# Fitting a nanobody to an Lrp/AsnC family regulator

The surface this nanobody covers is a patch of helices and loops where acidic side chains lie beside aromatic and aliphatic ones. It belongs to the target, an Lrp/AsnC family transcriptional regulator from the Stenosarchaea group. All structures and binding outcomes here are computed predictions, not measurements.

Target sequence: MTVAYVLCVVSSGTEKETLDKLSQYDGVTDSFIVYGEYDIVLKIEVDSTDELRKFMTDVVRNIPAIERTTTLITI

Starting nanobody: QVQLQESGGGLVQPGGSLRLSCAASGDTFLIIQMGWYRQAPGHQRELVAVKPARGEPDYTESVKGRFTISRDNARKMVYLQMNSLKPEDTAVYYCNAYVARYYYGREEEYAYWGQGTQVTVSS

The two are predicted to dock like this:
Amino acid sequence: MTVAYVLCVVSSGTEKETLDKLSQYDGVTDSFIVYGEYDIVLKIEVDSTDELRKFMTDVVRNIPAIERTTTLITI
Amino acid sequence: QVQLQESGGGLVQPGGSLRLSCAASGDTFLIIQMGWYRQAPGHQRELVAVKPARGEPDYTESVKGRFTISRDNARKMVYLQMNSLKPEDTAVYYCNAYVARYYYGREEEYAYWGQGTQVTVSS
């Protein structure tokens, strides 16, 4: 079990659309639009860090509106 | 990438109940929707129930009020509780999952299917 928080900066005006895309996945257990340096916070629950990497490569990094991310993995 | 295994089928009398189970394995974190379809001999496979990861379930009209779909994400399971069964419910029931990935900025959906479990409702 791996729990991670992925903080996303997205293109202006794309926050809701991007949140809607990301929130549809079983692996995304919470998601929020936030104020501050980041625009979206995702809570991701997967079985391993390899699954986290796969979610990042197969979904997050391929959404053009997401300009950068920071990943925080819990211990 | 996703494997599905159904169980819980069998023979029941009209008015009886069965609970179907489907175990998901593999890249389950990419699942956006799970569901149940059925196919009777000589007929096309038809939708029974769907449950998106987020949102309310939906059912075909002939099973509304009798069937309930539910999910246990911790166990990677989807269930179909079938009550007040009728002979016309006789079919092979298939578990299904939709997975979404992005490829070159485009969302691509893939369907995965189980092998099926037989439900027979007869006197």

Numbering runs sequentially along each chain, not by an antibody scheme. Each mutant is made from and compared with the template, the best design so far. Mutations are always in the binder.

## Around the target's Tyr25 loop

Phe29 packs against target Val46, Glu51, Lys54 and Phe55, and Leu30 against target Tyr25 and Phe55. Thr28 and Tyr104 graze target Asp26 and Asn62, respectively. If we change Thr28 to His, Phe29 to Leu, Leu30 to Phe and Tyr104 to Leu, does the binder hold on differently?

Result: Yes, its predicted hold is far weaker, and it cannot be placed reliably. Rearranging CDR1's hydrophobic side chains may spoil their fit.

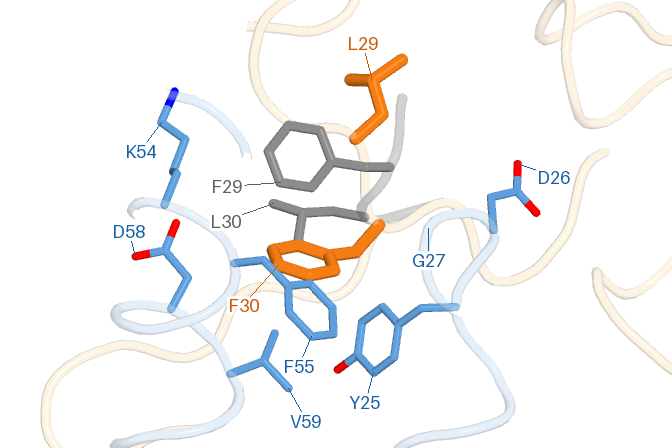
Phe29 to Leu and Leu30 to Phe (old side chains gray, new orange), overlaid on the template's pose near target Tyr25 and Phe55 (blue). Throughout, dashed lines are the polar contacts of just the one model drawn; the description keeps to bonds found in a majority of the models.

Val99 in CDR3 makes no lasting target contact. Does Val99 to Thr make the association less stable?

Result: No, it is predicted to be far more stable, and this mutant becomes the template. Thr99 makes no lasting contact either, and binder Glu107 loses its hydrogen bond to target Gln24, so the contacts do not explain the gain.

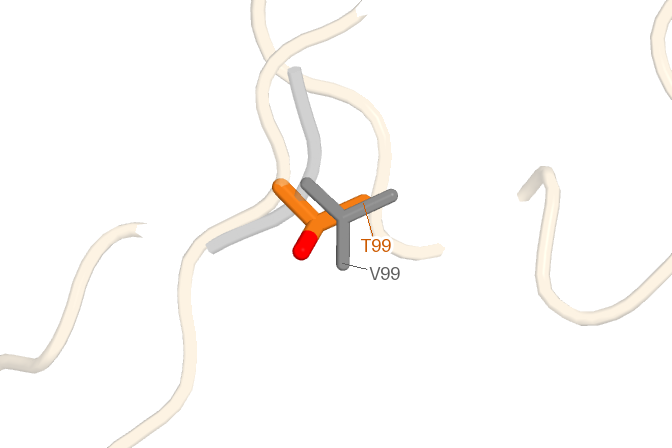
Val99 to Thr, with no target residue near enough to draw.

Leu30 rests against target Tyr25, and Ile32 against target Gln24 and Tyr25. Ile31 touches target Asp26 and pairs with its backbone. Does the binder bind better with Leu30 to Ile, Ile31 to Tyr and Ile32 to Thr?

Result: No, predicted binding is far worse, with no dependable pose. Reshaping three consecutive residues probably disturbs their fit to the target loop.

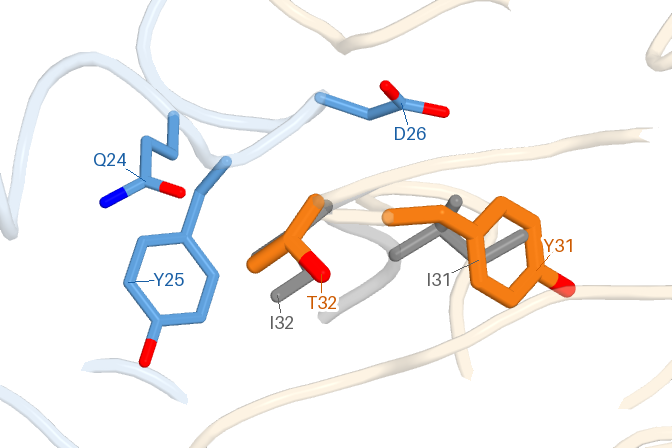
Ile31 to Tyr and Ile32 to Thr, overlaid on the template's pose beside target Gln24, Tyr25 and Asp26.

Ala53 touches target Asp26, Ala100 meets target Tyr25 through packing and a backbone hydrogen bond, and Pro52 has no regular partner. Do Pro52 to Ala, Ala53 to Ser and Ala100 to Gly weaken binding?

Result: No, they strengthen predicted binding, and all three carry forward. Ser53 hydrogen-bonds to target Asp26, Gly100 only brushes target Tyr25 and Val59, and Ala52 remains unengaged. Pairing a hydroxyl with a carboxylate may help, though that effect is not isolated.

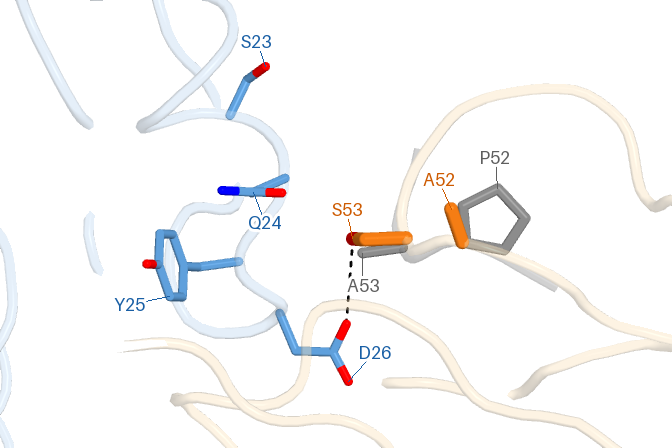
Ala53 to Ser and Pro52 to Ala, near target Ser23 through Asp26.

## The target's helical face and adjoining loop

Arg101 lies against target Asp58. If we change Arg101 to Asn, does the binder hold on differently?

Result: Yes, the modelled hold is far weaker. Asn101 still touches target Asp58, so the likely loss is arginine's reach or its positive charge beside that acid, although the template shows no salt bridge there.

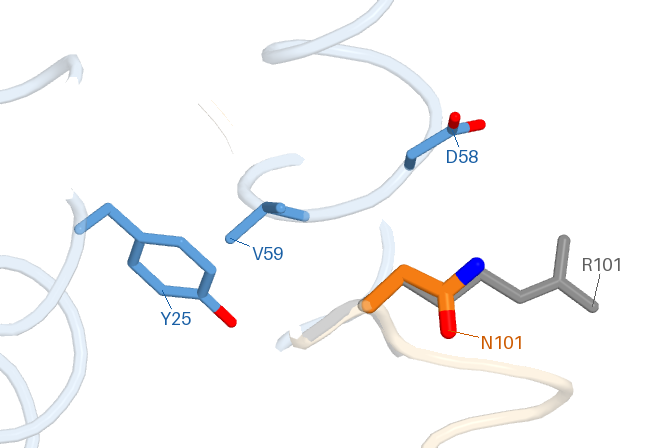
Arg101 to Asn, with target Tyr25, Asp58 and Val59.

Phe29 sits among target Val46, Glu51, Lys54 and Phe55, and Ser53 bonds to target Asp26. Tyr102 covers target Val59, Asn62 and Ile63. Do Phe29 to Val, Ser53 to Lys and Tyr102 to Gly destabilize the association?

Result: Yes, computed stability falls sharply. Val29 no longer reaches target Lys54, and Gly102 keeps only a backbone bond to target Asp58. Lys53 trades its old partner for hydrogen bonds to the target loop's backbone. Removing two aromatic rings probably costs more than the new bonds return.

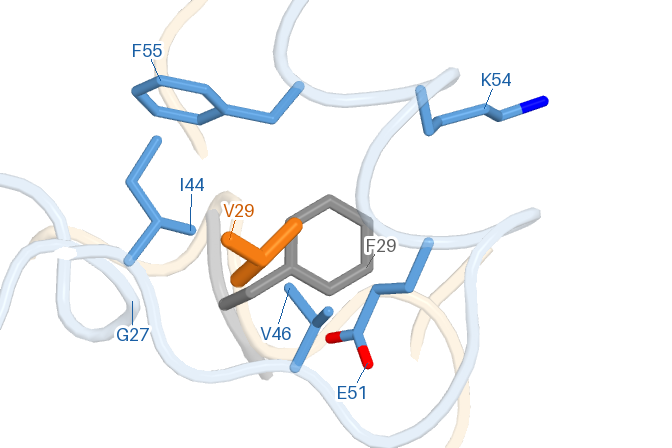
Phe29 to Val, with target Val46, Glu51, Lys54 and Phe55.

Ser53 bonds to target Asp26, Gly100 skims target Tyr25 and Val59, and Tyr103 has no lasting contact. Does the binder bind better with Ser53 to Val, Gly100 to Pro and Tyr103 to Ser?

Result: No, it is predicted to bind worse. Pro100 engages target Tyr25, but Val53 touches target Asp26 without a hydrogen bond. Binder Lys76 also switches its salt bridge from target Asp47 to Asp26, suggesting a less favorable seating.

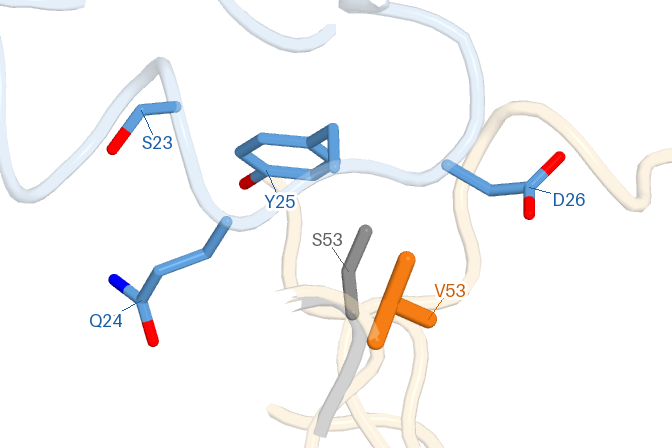
Ser53 to Val, beside target Ser23 through Asp26.

## CDR2 and the target's exposed backbone

Asp27 forms a salt bridge with target Lys54, and Ile32 touches target Gln24 and Tyr25. In this template, Arg54 hydrogen-bonds to the backbone of target Val28, and Glu107 again bonds to target Gln24. Do Asp27 to Gln, Ile32 to Ser, Arg54 to Ile and Glu107 to Gln weaken binding?

Result: Yes, greatly in the prediction, which gives no trustworthy pose. Three charges and a hydrophobic side chain disappear together, and any of them could matter.

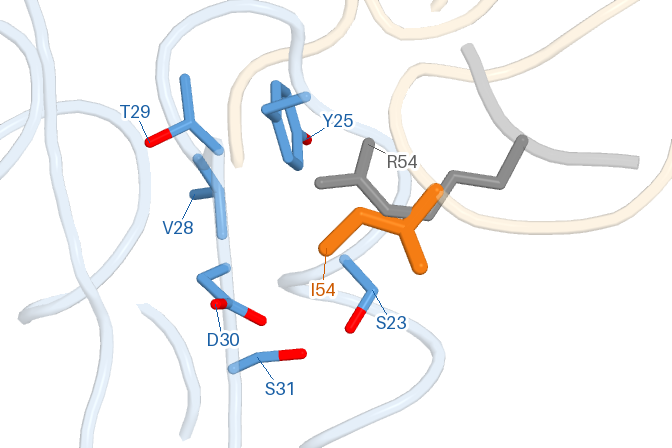
Arg54 to Ile, near target Ser23, Val28 and Thr29.

Arg54 reaches the backbone of target Val28. If we change only Arg54 to Ser, does the binder hold on differently?

Result: Yes, its predicted hold is far weaker. Ser54 merely grazes target Ser23, and binder Ser53 loses its bond to target Asp26. Some CDR1 packing goes too. Serine is probably too short to donate a hydrogen bond across this gap.

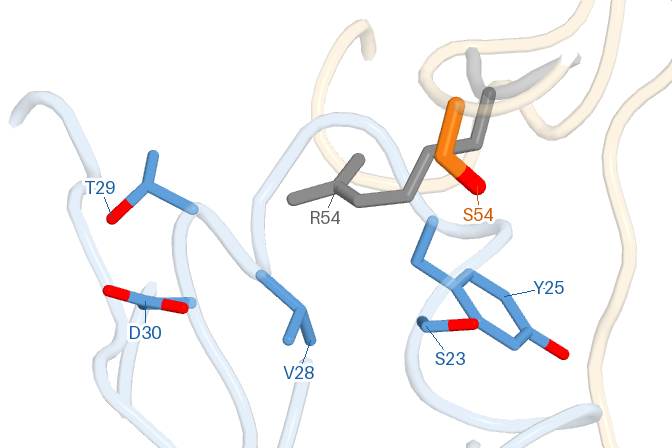
Arg54 to Ser, with target Ser23, Tyr25 and Val28.

Ser53 and Arg54 bond to target Asp26 and Val28, respectively, while Gly100 brushes target Tyr25 and Val59. Do Ser53 to Phe, Arg54 to Phe and Gly100 to Leu make the association less stable?

Result: Yes, it is predicted to be far less stable, and the binder's placement is uncertain. Phenylalanine side chains cannot supply those hydrogen bonds, and the added bulk may crowd the loop.

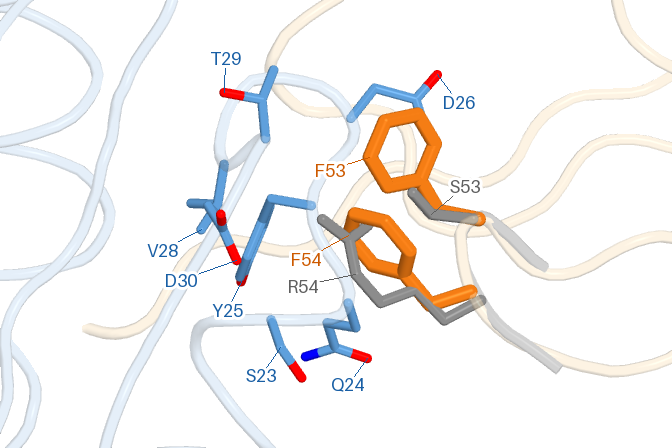
Arg54 to Phe and Ser53 to Phe, overlaid on the template's pose near target Ser23, Asp26 and Val28.

Arg54 bonds to target Val28, whereas Tyr98, Tyr104 and Glu109 have no persistent contacts in this template. Does the binder bind better with Arg54 to Lys, Tyr98 to Ile, Tyr104 to Phe and Glu109 to Lys?

Result: Yes, predicted binding improves, and all four join the template. Binder Lys54 bonds to the backbones of target Ser23 and Val28, as suits a flexible amine facing carbonyls. Phe104 grazes target Asn62, while Ile98 and Lys109 stay unengaged. Binder Ser53 and Tyr102 gain packing against target Asp26 and Lys21, respectively. No single mutation can take the credit.

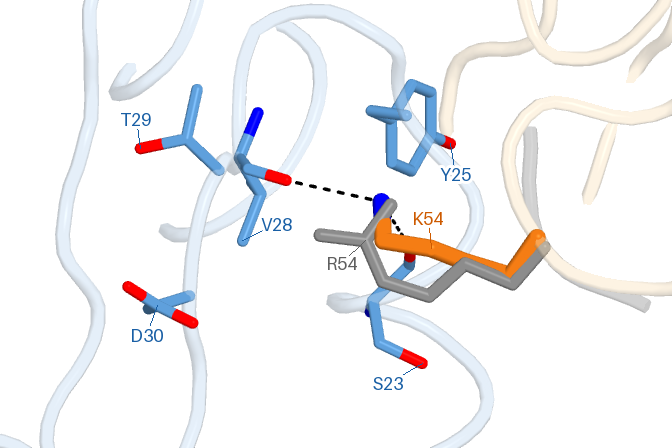
Arg54 to Lys, with target Ser23, Tyr25 and Val28.

## The three CDRs across the site

Gly100 lightly touches target Tyr25 and Val59. Does Gly100 to His weaken binding?

Result: Yes, modelled binding weakens. His100 packs against target Tyr25 and hydrogen-bonds to it, but binder Glu107 loses its bond to target Gln24. Glycine may allow a CDR3 shape that is worth more than the added contact.

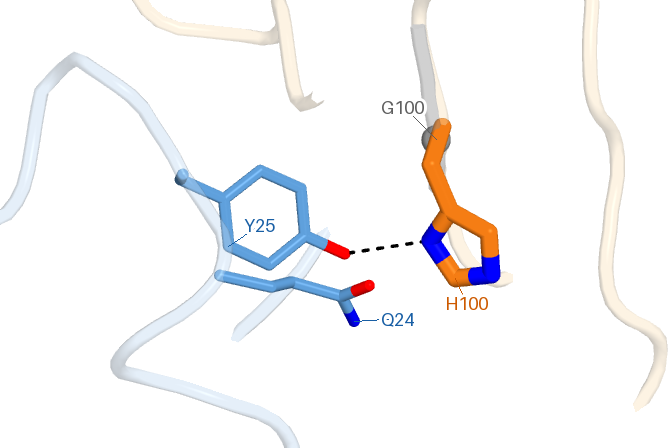
Gly100 to His, beside target Gln24 and Tyr25.

Phe29 contacts target Val46, Glu51, Lys54 and Phe55. Ile32 meets target Gln24 and Tyr25, and Arg101 meets target Asp58. If we change Phe29 to Leu, Ile32 to Leu and Arg101 to Tyr, does the binder hold on differently?

Result: Yes, the computed hold is far weaker. Leu32 and Tyr101 keep the same partners, but Leu29 loses target Val46 and Lys54, and binder Lys76 loses its salt bridge to target Asp47. The missing ring at 29 and charge at 101 are both plausible causes.

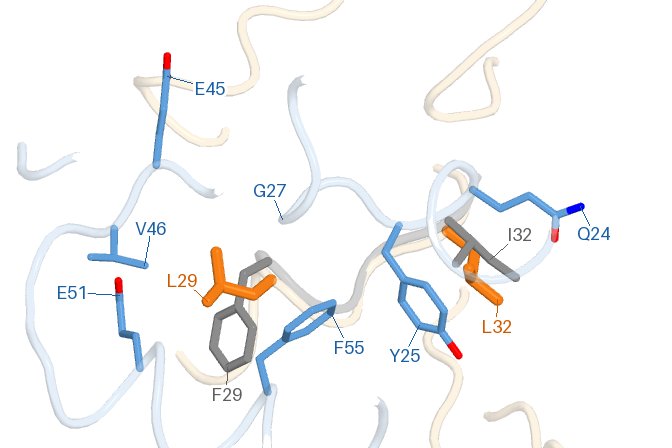
Phe29 to Leu and Ile32 to Leu, with target Gln24, Tyr25, Val46 and Phe55.

Asp27 pairs with target Lys54, Ile32 touches target Gln24 and Tyr25, and Gly100 skims target Tyr25 and Val59. Gly105 shares a backbone hydrogen bond with target Asn62. Do Asp27 to Gln, Ile32 to Gln, Gly100 to Leu and Gly105 to Asn destabilize the association?

Result: Yes, predicted stability drops steeply. Gln32, Leu100 and Asn105 gain hydrogen bonds to target Gln24, Tyr25 and Lys21, respectively, but Gln27 cannot keep the salt bridge. Surface hydrogen bonds compete with water and may not repay the lost charge pair and glycine flexibility.

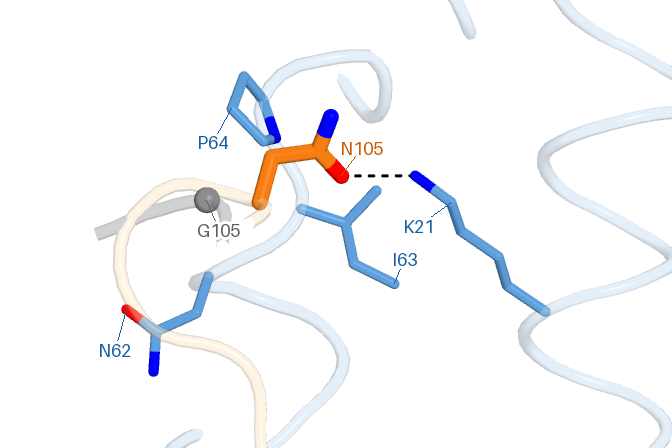
Gly105 to Asn, with target Lys21, Asn62, Ile63 and Pro64.

Ser53 bonds to target Asp26, and binder Lys54 to target Ser23 and Val28. Arg101 touches target Asp58, while Gly55 has no regular partner. Does the binder bind better with Ser53 to Ala, Lys54 to Arg, Gly55 to Arg and Arg101 to Ser?

Result: No, it is expected to bind worse. Arg54 adds a bond to the backbone of target Thr29, and Ser101 still touches target Asp58. Losing the hydroxyl at 53 or the charge at 101 may outweigh that addition.

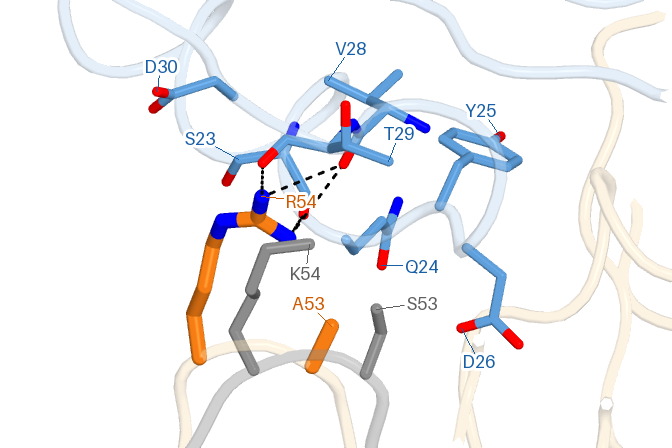
Lys54 to Arg and Ser53 to Ala, near target Ser23, Asp26, Val28 and Thr29.

Phe29 packs around target Val46 and Phe55, and Ile32 against target Gln24 and Tyr25. Gly100 grazes target Tyr25 and Val59, and Phe104 target Asn62. Do Phe29 to Leu, Ile32 to Val, Gly100 to Arg and Phe104 to Tyr weaken binding?

Result: Yes, predicted binding is far weaker, and no reliable pose emerges. Smaller CDR1 side chains may leave gaps, while arginine may crowd CDR3.

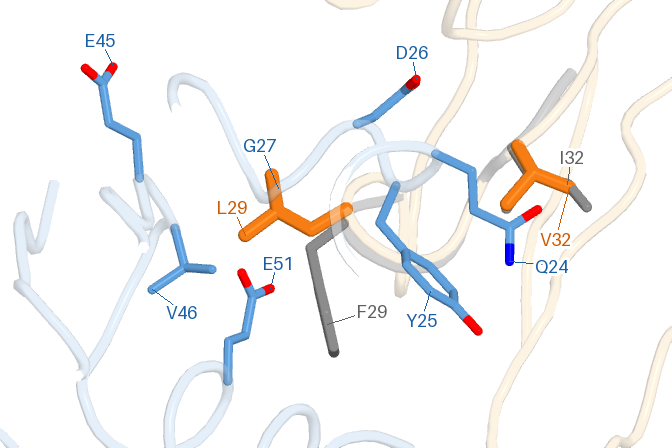
Phe29 to Leu and Ile32 to Val, overlaid on the template's pose near target Tyr25, Val46 and Glu51.

Leu30 rests on target Tyr25, Ser53 bonds to target Asp26, and Ile98 makes no lasting contact. If we change Leu30 to Gly, Ser53 to Val and Ile98 to Tyr, does the binder hold on differently?

Result: Yes, its modelled hold is far weaker and its position unresolved. Earlier templates accommodate Tyr98, so the lost leucine side chain and serine hydroxyl seem likelier causes.

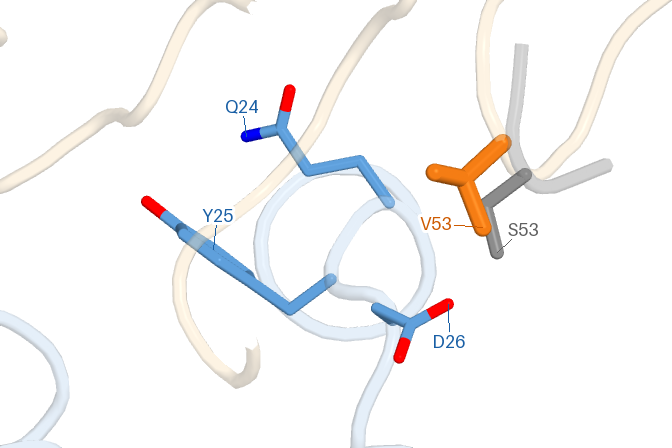
Ser53 to Val, with target Gln24, Tyr25 and Asp26.

Ile31 pairs with target Asp26, Gly100 brushes target Tyr25 and Val59, and Arg101 touches target Asp58. Do Ile31 to Val, Gly100 to Asp and Arg101 to Ser make the association less stable?

Result: Yes, computed stability declines. Val31 preserves the old contacts, and binder Asp100 and Glu107 form salt bridges with target Lys21. However, Ser101 only grazes the target, and binder Tyr102 loses a hydrogen bond to target Asn62, suggesting that CDR3 settles less favorably.

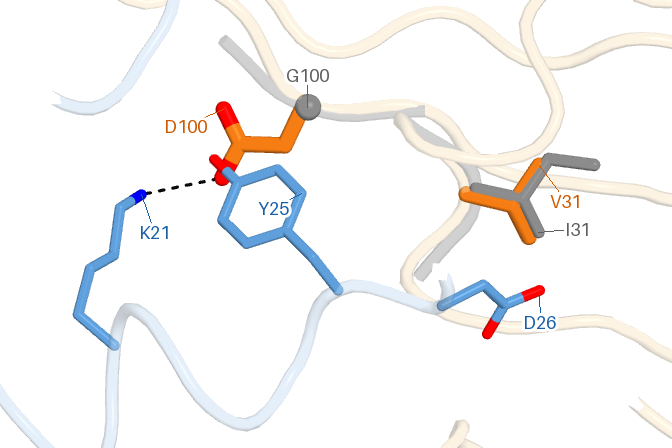
Ile31 to Val and Gly100 to Asp, with target Lys21, Tyr25 and Asp26.

## The whole interface

The best design carries Pro52 to Ala, Ala53 to Ser, Arg54 to Lys, Tyr98 to Ile, Val99 to Thr, Ala100 to Gly, Tyr104 to Phe and Glu109 to Lys. It is predicted to bind far better than the starting nanobody, with a confidently modelled interface.

Final sequence: QVQLQESGGGLVQPGGSLRLSCAASGDTFLIIQMGWYRQAPGHQRELVAVKASKGEPDYTESVKGRFTISRDNARKMVYLQMNSLKPEDTAVYYCNAITGRYYFGREEKYAYWGQGTQVTVSS

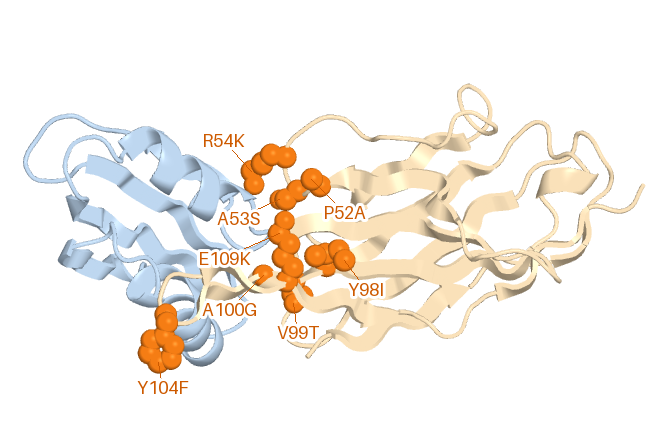
The final complex, with the target pale blue, the binder pale orange and side chains that differ from the start as orange spheres.

In CDR1, the predictions favor an aromatic ring at 29 against target Val46 and Phe55, and aliphatic residues at 30 to 32 along target Gln24 to Asp26. Binder Asp27, Arg71 and Lys76 supply salt bridges to target Lys54, Asp26 and Asp47, respectively. The CDR1 evidence comes from combined mutations, and the two framework residues are untested.

In CDR2, they favor a small hydroxyl at 53 for target Asp26 and a long, positive hydrogen-bond donor at 54 for the target's backbone. In CDR3, single mutations support Thr99, Gly100 and Arg101, the last beside target Asp58. Binder Tyr102, never changed alone, lays an aromatic ring over target Val59, Asn62 and Ile63.

The predictions disfavor shrinking the rings at 29 and 102, placing hydrophobic side chains at 53 or 54, enlarging 100 and removing the charge at 101. Mutants that gain new contacts while giving up these features still fare worse.